Engineer: The target is a SUKH-3 immunity protein from a Propionibacteriales toxin-antitoxin system: MGRFVVTTAAGSVGEPERWLPFLARELGVAEGFVVVDSEADHSYVQARNYGAGVLVMEYRDGSPQRHFQAWDVGLDDVAELFEQWVRGERSFADQHEWHRLTDWDDPPEQQAL

The starting nanobody is: QVQLQESGGGLVQAGGSLRLSCAASGTTLSRYTVGWYRQAPGKQREWVAGILSDGATHYADFVKGRFTISRDNAKNTVFLQMNSLKPEDTAVYYCNRESSQAPGARGPWGKGTQVTVSS

Structure prediction before any mutation:
């Protein structure tokens, strides 16, 4: 298992000892987010607070074309996703309603805002 | 350059309906998640509804059952049908295209369209 880079709105941080308390803090504010990025590949997991406690979680499995998003999730779901991620487990992919994001099918220049 | 233009707002009595439009240029909206947001004076902008590229829709609890988001790909336009409007729905409404290039990344906000619901 390679090292992970954890990024929040305030910048990069070390991997927390306990995911649930850390995520509760970071996702407890509007526009809060957490990204867990693998240094060794093109895979990562992230979660965002859209406001009023509405959470969205996403993962990328090695390729921009395999980038998925799930809604209707709670903080416990996000913590489980992140815990599985750092353990190298992928059972979360068979849980939740995942939607493939198609914006990554476009060339990078067409994705720019 | 990506530009989104909101329209369809106006003054309406409580219980009434309005349909907002979000027309895009410089992008194909159907490939992206598009969200509607609103901002009342002195309050933070808040998410209202979203539509994913596969057509799945999601709503904030405070509008569920009253608002419907939809998309017309031929017109490159996203809509928000607002029914059973309440005075607390009074706000400027904005649409925005989500980008997965960075968490929370969105394009520049447009001018929005004013919705005013009288009691």
């Amino acid at each position: 298992m390679g090292r992970f880079v954890v990024t929040t709105a305030a910048g990069s941080v070390g991997e927390p000892e306990r995911w649930l308390p850390f995520l509760a803090r970071e996702l407890g504010v509007a526009e809060g987010f957490v990204v867990v990025d693998s240094e060794a590949d093109h895979s990562y997991v992230q979660a965002r607070n859209y406001g009023a406690g509405v959470l969205v979680m996403e993962y990328r499995d090695g390729s921009p074309q395999r980038h998925f998003q799930a809604w209707d999730v709670g903080l416990d779901d996000v913590a489980e996703l992140f815990e599985q991620w750092v353990r190298g487990e992928r059972s979360f992919a068979d849980q939740h309603e995942w939607h493939r994001l198609t914006d990554w099918d476009d060339p990078p220049e067409q994705q720019a805002l | 350059q990506v530009q989104l233009q909101e329209s369809g707002g106006g003054l309406v009595q409580a219980g009434g309906s309005l349909r907002l439009s979000c027309a895009a240029s410089g992008t194909t909206l159907s490939r992206y998640t598009v969200g509607w947001y609103r901002q009342a004076p002195g309050k933070q902008r808040e998410w209202v509804a979203g539509i994913l590229s596969d057509g799945a829709t999601h709503y904030a609890d405070f509008v569920k059952g009253r608002f419907t988001i939809s998309r017309d790909n031929a017109k490159n336009t996203v809509f928000l049908q607002m029914n059973s409007l309440k005075p607390e729905d009074t706000a400027v409404y904005y649409c925005n295209r989500e980008s997965s290039q960075a968490p929370g990344a969105r394009g520049p906000w447009g001018k929005g369209t004013q919705v005013t619901v009288s009691s």

How does it sit?

Analyst: Every structure and binding effect described here is a computed prediction, not a measurement. Numbering is sequential along each chain, with no antibody scheme. In CDR1, Arg31 and Tyr32 engage target Asp103 and Asp106. In CDR2, Leu52 lies against target Trp71 and His99, while framework Trp47 covers target Tyr50. In CDR3, Glu98 pairs with target Arg48, and Arg106 with target Glu31.

Engineer: What does R97S/Q101V do to the nanobody?

Analyst: It is predicted to be strongly deleterious. Arg97 originally hydrogen-bonds to the backbone of target Gln111 and Ala112, and Gln101 contacts target Trp104 and Gln111. The variant cannot be placed reliably, and neither replacement can be blamed alone.

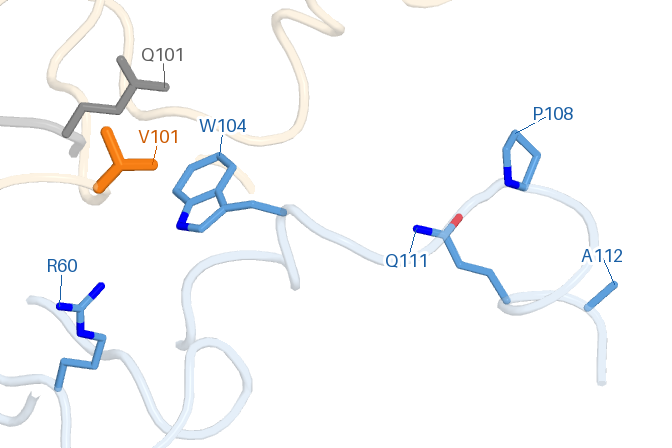
Q101V near target Trp104 and Gln111, with the old side chain gray, the new one orange and target residues blue. Here and below, any dashes link polar atoms that lie close in one sampled model; the description keeps to bonds found in a majority of the models.

Engineer: And R106A?

Analyst: Predicted binding is improved, making this the incumbent, the design that further variants build on. Alanine gives up the salt bridge to target Glu31 and has no lasting contact, but Gln101 now meets target Tyr44, and Pro103 target Gln46. Removing arginine may let the loop settle differently.

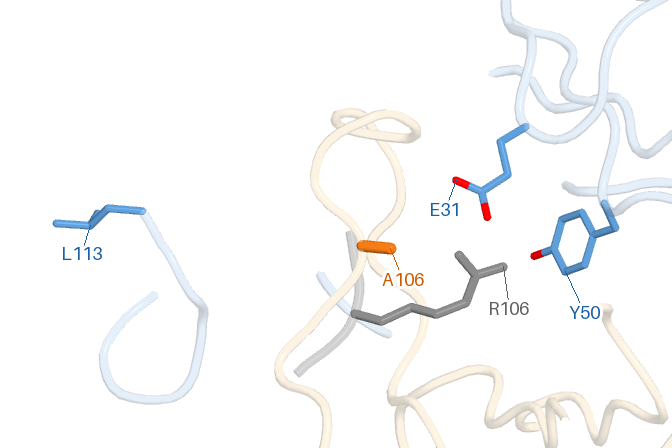
R106A near target Glu31 and Tyr50.

Engineer: What about L52P/S100N?

Analyst: The calculation strongly disfavors it. In the incumbent, Leu52 rests on target Trp71 and His99, and Ser100 hydrogen-bonds to target Asp103 and Trp104. Proline could distort CDR2 and asparagine could crowd its site, but no dependable pose emerges to check either idea.

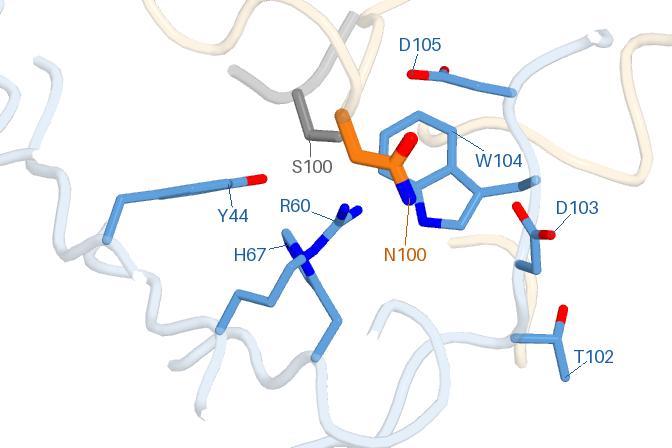
S100N near target Asp103 and Trp104.

Engineer: How does S99N fare?

Analyst: Predicted binding is reduced. Serine only grazes target Arg48, and asparagine finds no consistent partner, so the contacts explain little.

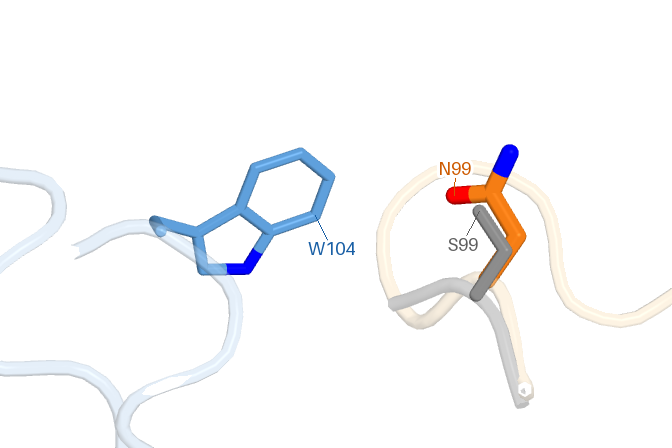
S99N near target Trp104.

Engineer: And S99N/A106F?

Analyst: This variant is more likely to bind, by the model, and both replacements carry forward. Where alanine had no partner, Phe106 lies against target Glu31, Arg48, Asn49 and Tyr50. The pose shifts, adding a backbone hydrogen bond between Trp47 and target Tyr50. Asn99 merely brushes target Asp103 and Glu109 and is disfavored alone, so the gain probably comes from the broad aromatic ring.

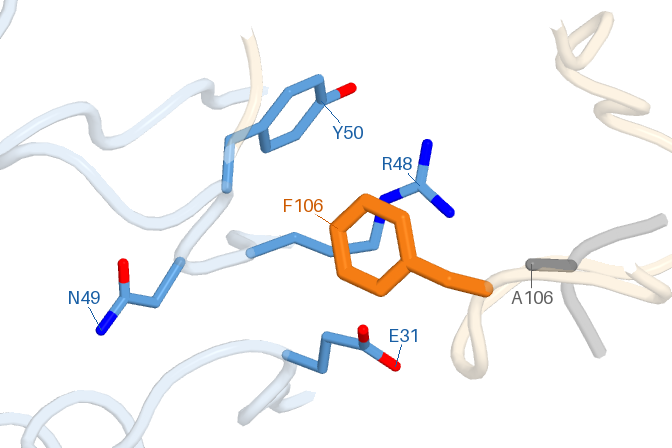
A106F near target Glu31, Arg48, Asn49 and Tyr50.

Engineer: What happens with Y32V?

Analyst: Predicted binding is sharply reduced. Tyr32 leans on target Asp103 and hydrogen-bonds to target Asp106 and Glu109. Valine, short and without a hydroxyl, touches target Trp104 instead, and Arg31 loses its salt bridge to target Asp106. Tyrosine seems to hold CDR1 against this acidic stretch.

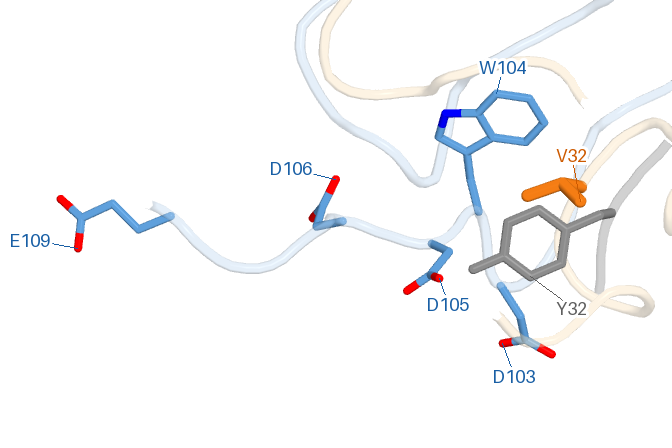
Y32V near target Asp103, Trp104, Asp106 and Glu109.

Engineer: And E98L/N99K?

Analyst: The pair is strongly disfavored by the calculation, with no trustworthy placement. Asn99 has little contact to lose, but Glu98 pairs with target Arg48 and hydrogen-bonds to target Tyr50 and Gln69. Leucine can do neither, though the lysine may also contribute.

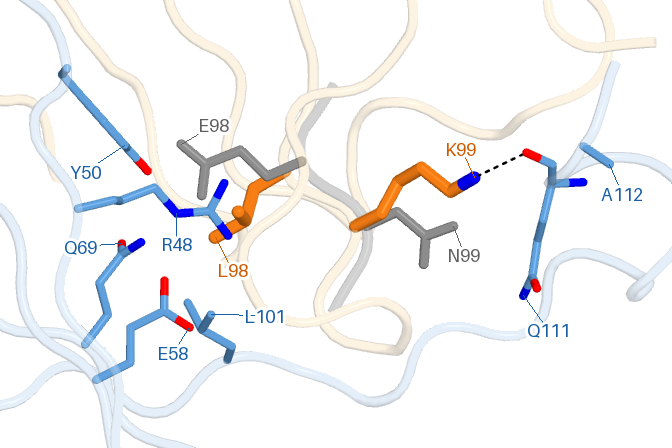
E98L/N99K near target Arg48, Tyr50 and Gln69.

Engineer: What about E98R?

Analyst: It is much less likely to bind, by the model. Arginine forms a salt bridge with target Glu58, whose like charge sat close to the glutamate. That apparently cannot repay losing the bonds to target Arg48, Tyr50 and Gln69. Ser100 also lets go of target Asp103.

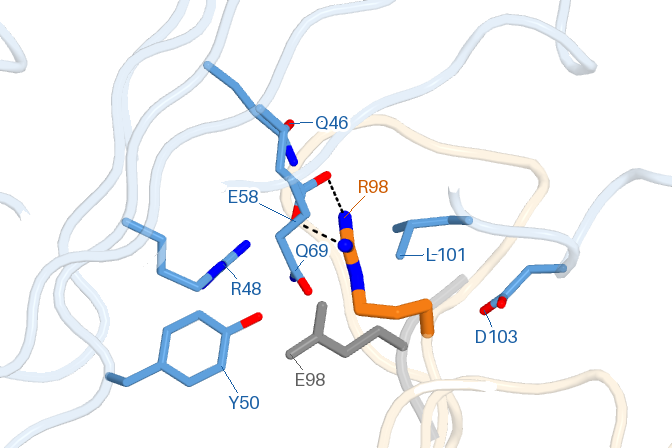
E98R near target Arg48, Tyr50, Glu58 and Gln69.

Engineer: How does A105G do?

Analyst: It is predicted to be deleterious. Both residues only skim target Phe33 and Arg48, and contacts elsewhere are both gained and lost, leaving no clear explanation. Glycine may make the loop too flexible.

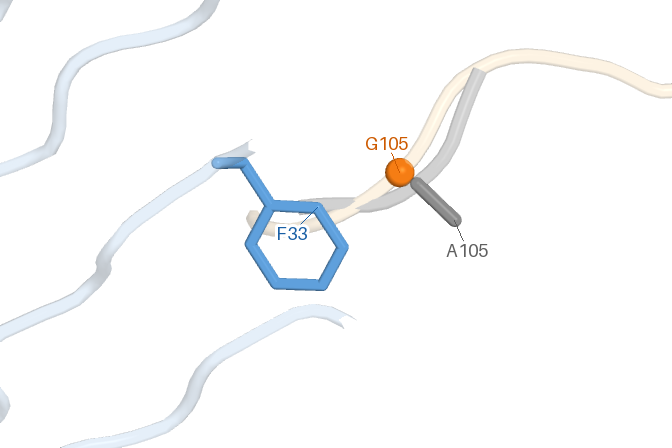
A105G near target Phe33.

Engineer: And Q101V/F106L?

Analyst: Predicted binding is greatly reduced. Gln101 lies against target Trp104 and Pro108 and hydrogen-bonds to the backbone of target Asp106, whereas valine makes only glancing contact. Leucine keeps none of the steady packing of Phe106. Either loss could matter.

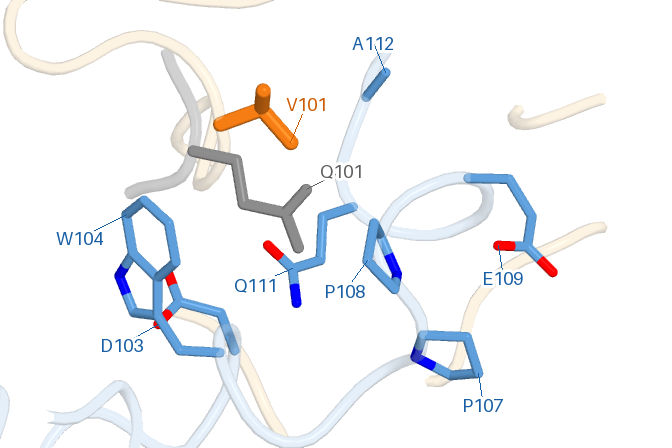
Q101V near target Trp104, Pro108 and Ala112.

Engineer: What does R97I/P103F do?

Analyst: The calculation heavily disfavors it and leaves its pose uncertain. In the incumbent, Arg97 forms a salt bridge with target Glu109, and Pro103 sits on target Tyr44. Isoleucine removes the charge, while phenylalanine adds bulk and frees the backbone, but their effects cannot be separated.

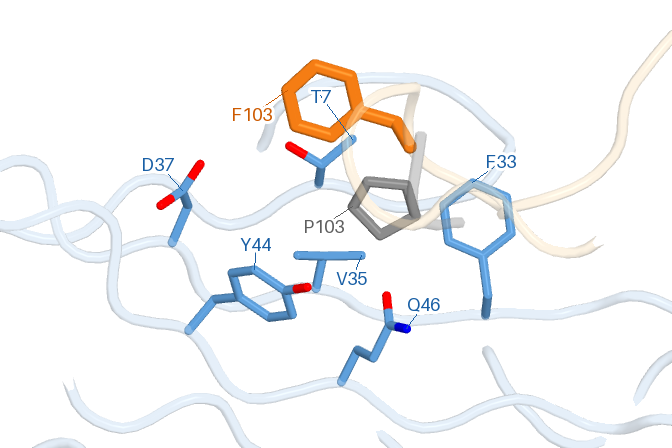
P103F near target Phe33, Val35 and Tyr44.

Engineer: And T57I?

Analyst: It is predicted to be beneficial and joins the incumbent. Neither threonine nor isoleucine at this CDR2 position keeps contact with the target. Framework Tyr37 gains packing against target Tyr50, while Trp47 loses it against target Val54. The effect may be indirect, and the contacts do not settle why.

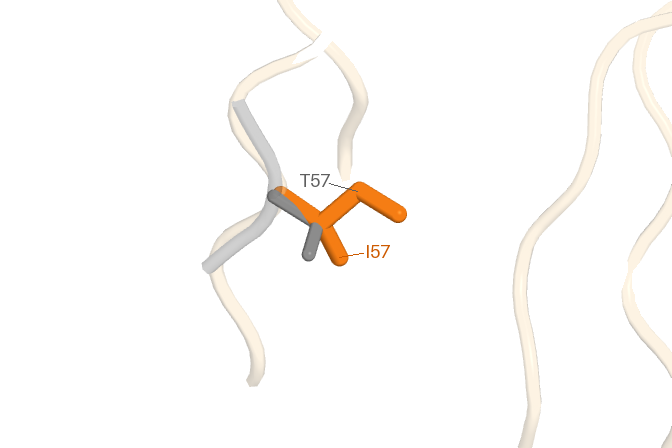
T57I, with no target residue close enough to draw.

Engineer: What about F106N?

Analyst: By the model, this variant is far less likely to bind. Asparagine hydrogen-bonds to target Arg48 but gives up the ring's broad packing, and framework contacts with target Gly51 and Ala52 are lost too. Covering this surface appears more valuable than a polar bond to it.

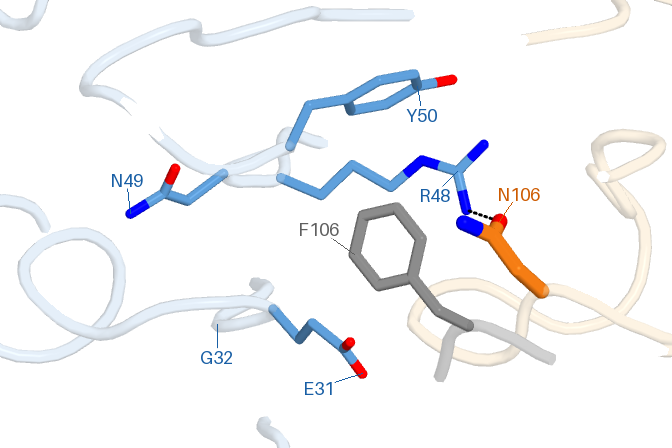
F106N near target Glu31, Arg48, Asn49 and Tyr50.

Engineer: How does D54I/R97G fare?

Analyst: It is predicted to be highly deleterious, and no convincing complex results. Isoleucine cannot reproduce the hydrogen bond from Asp54 to target His99, nor glycine the salt bridge from Arg97 to target Glu109. Arg97 is again replaced alongside another residue, so its own importance stays uncertain.

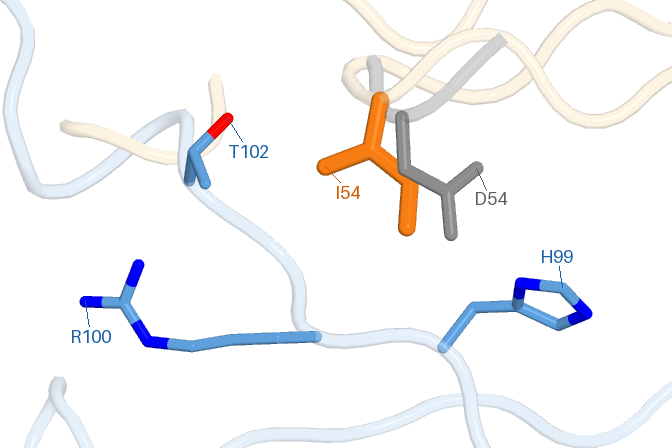
D54I near target His99, Arg100 and Thr102, with the variant laid onto the earlier design's pose.

Engineer: And E98S?

Analyst: Predicted binding is much reduced. Serine just reaches target Leu101 and loses the bonds to target Arg48, Tyr50 and Gln69. Since a small neutral residue is disfavored, as arginine is, the site probably needs glutamate's charge and reach.

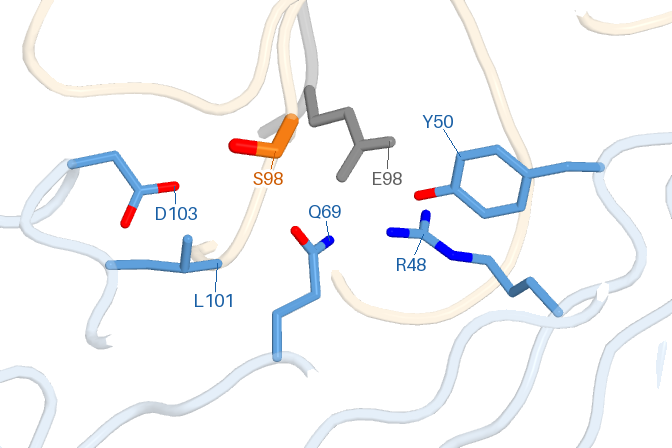
E98S near target Arg48, Tyr50, Gln69 and Leu101.

Engineer: What happens with G104K?

Analyst: It is disfavored by the calculation. The Gly104 backbone hydrogen-bonds to target Gln46 and Arg48. Lysine adds packing against target Phe33 and Val35, but the bond to target Arg48 disappears and Pro103 leaves target Val35. A side chain here may disturb the loop's close fit.

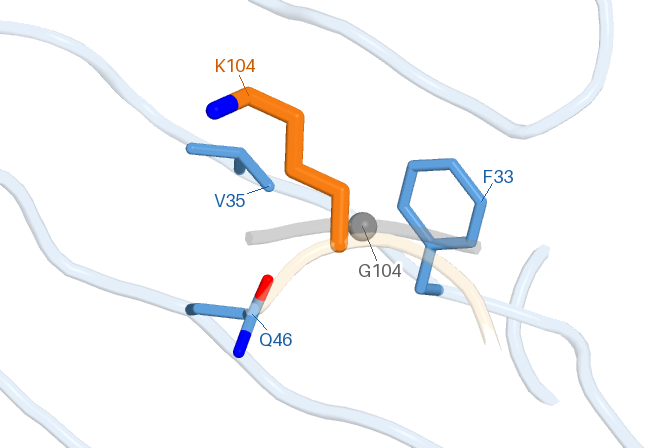
G104K near target Phe33, Val35 and Gln46.

Engineer: And L52F?

Analyst: It is predicted to be strongly deleterious. Phenylalanine meets target Trp71 and His99 as leucine does, yet Arg31 loses its backbone bond to target Asp103 and its salt bridge to target Asp106. The larger ring may nudge CDR1 out of position.

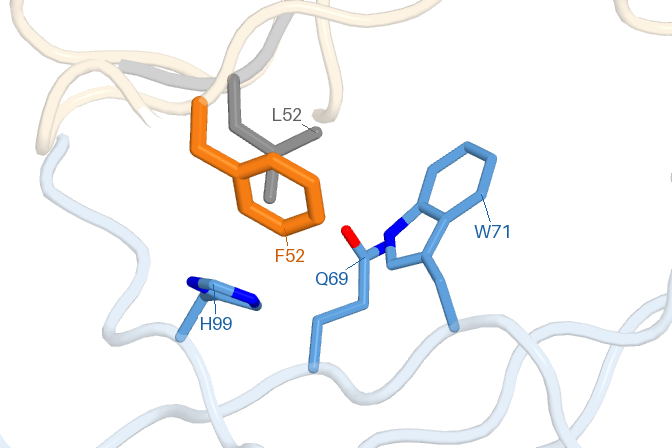
L52F near target Gln69, Trp71 and His99.

Engineer: Which design comes out best overall?

Analyst: The one carrying T57I/S99N/R106F, whose predicted binding is greatly improved over the start, with a confidently modelled interface: QVQLQESGGGLVQAGGSLRLSCAASGTTLSRYTVGWYRQAPGKQREWVAGILSDGAIHYADFVKGRFTISRDNAKNTVFLQMNSLKPEDTAVYYCNRENSQAPGAFGPWGKGTQVTVSS

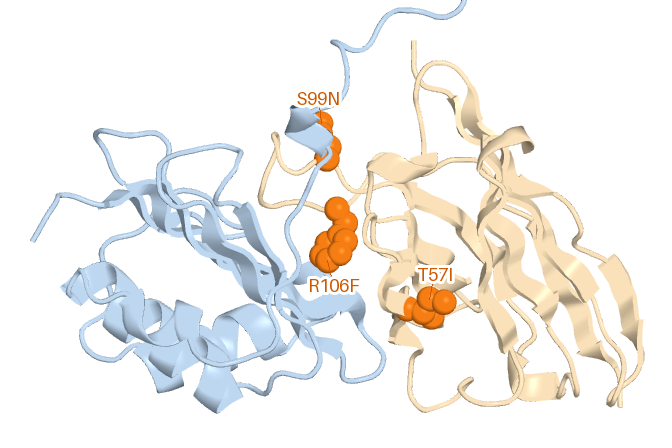
The whole final complex, with the target pale blue, the binder pale orange and the side chains that differ from the start as orange spheres.

Engineer: What does this target want from a binder?

Analyst: The predictions favor an interface centered on target Arg48 and Tyr50, with binder Glu98 supplying charge and hydrogen bonds, Phe106 an aromatic face, and framework Tyr37 and Trp47 further packing. They favor Tyr32, alongside Arg31, against the target's acidic stretch around Asp103 and Asp106, and leucine over phenylalanine at binder position 52, against target Trp71 and His99. In CDR3 they favor keeping Gly104, whose backbone bonds to the target, and Ala105. Binder Ile57 helps for unclear reasons, while Asn99 has no demonstrated benefit of its own.

The calculation disfavors removing or reversing the charge at binder position 98, giving up the rings at 32 and 106, and adding bulk at 52 or 104. Variants replacing binder Asp54, Arg97, Ser100, Gln101 or Pro103 are also disfavored, though that evidence comes only from paired replacements.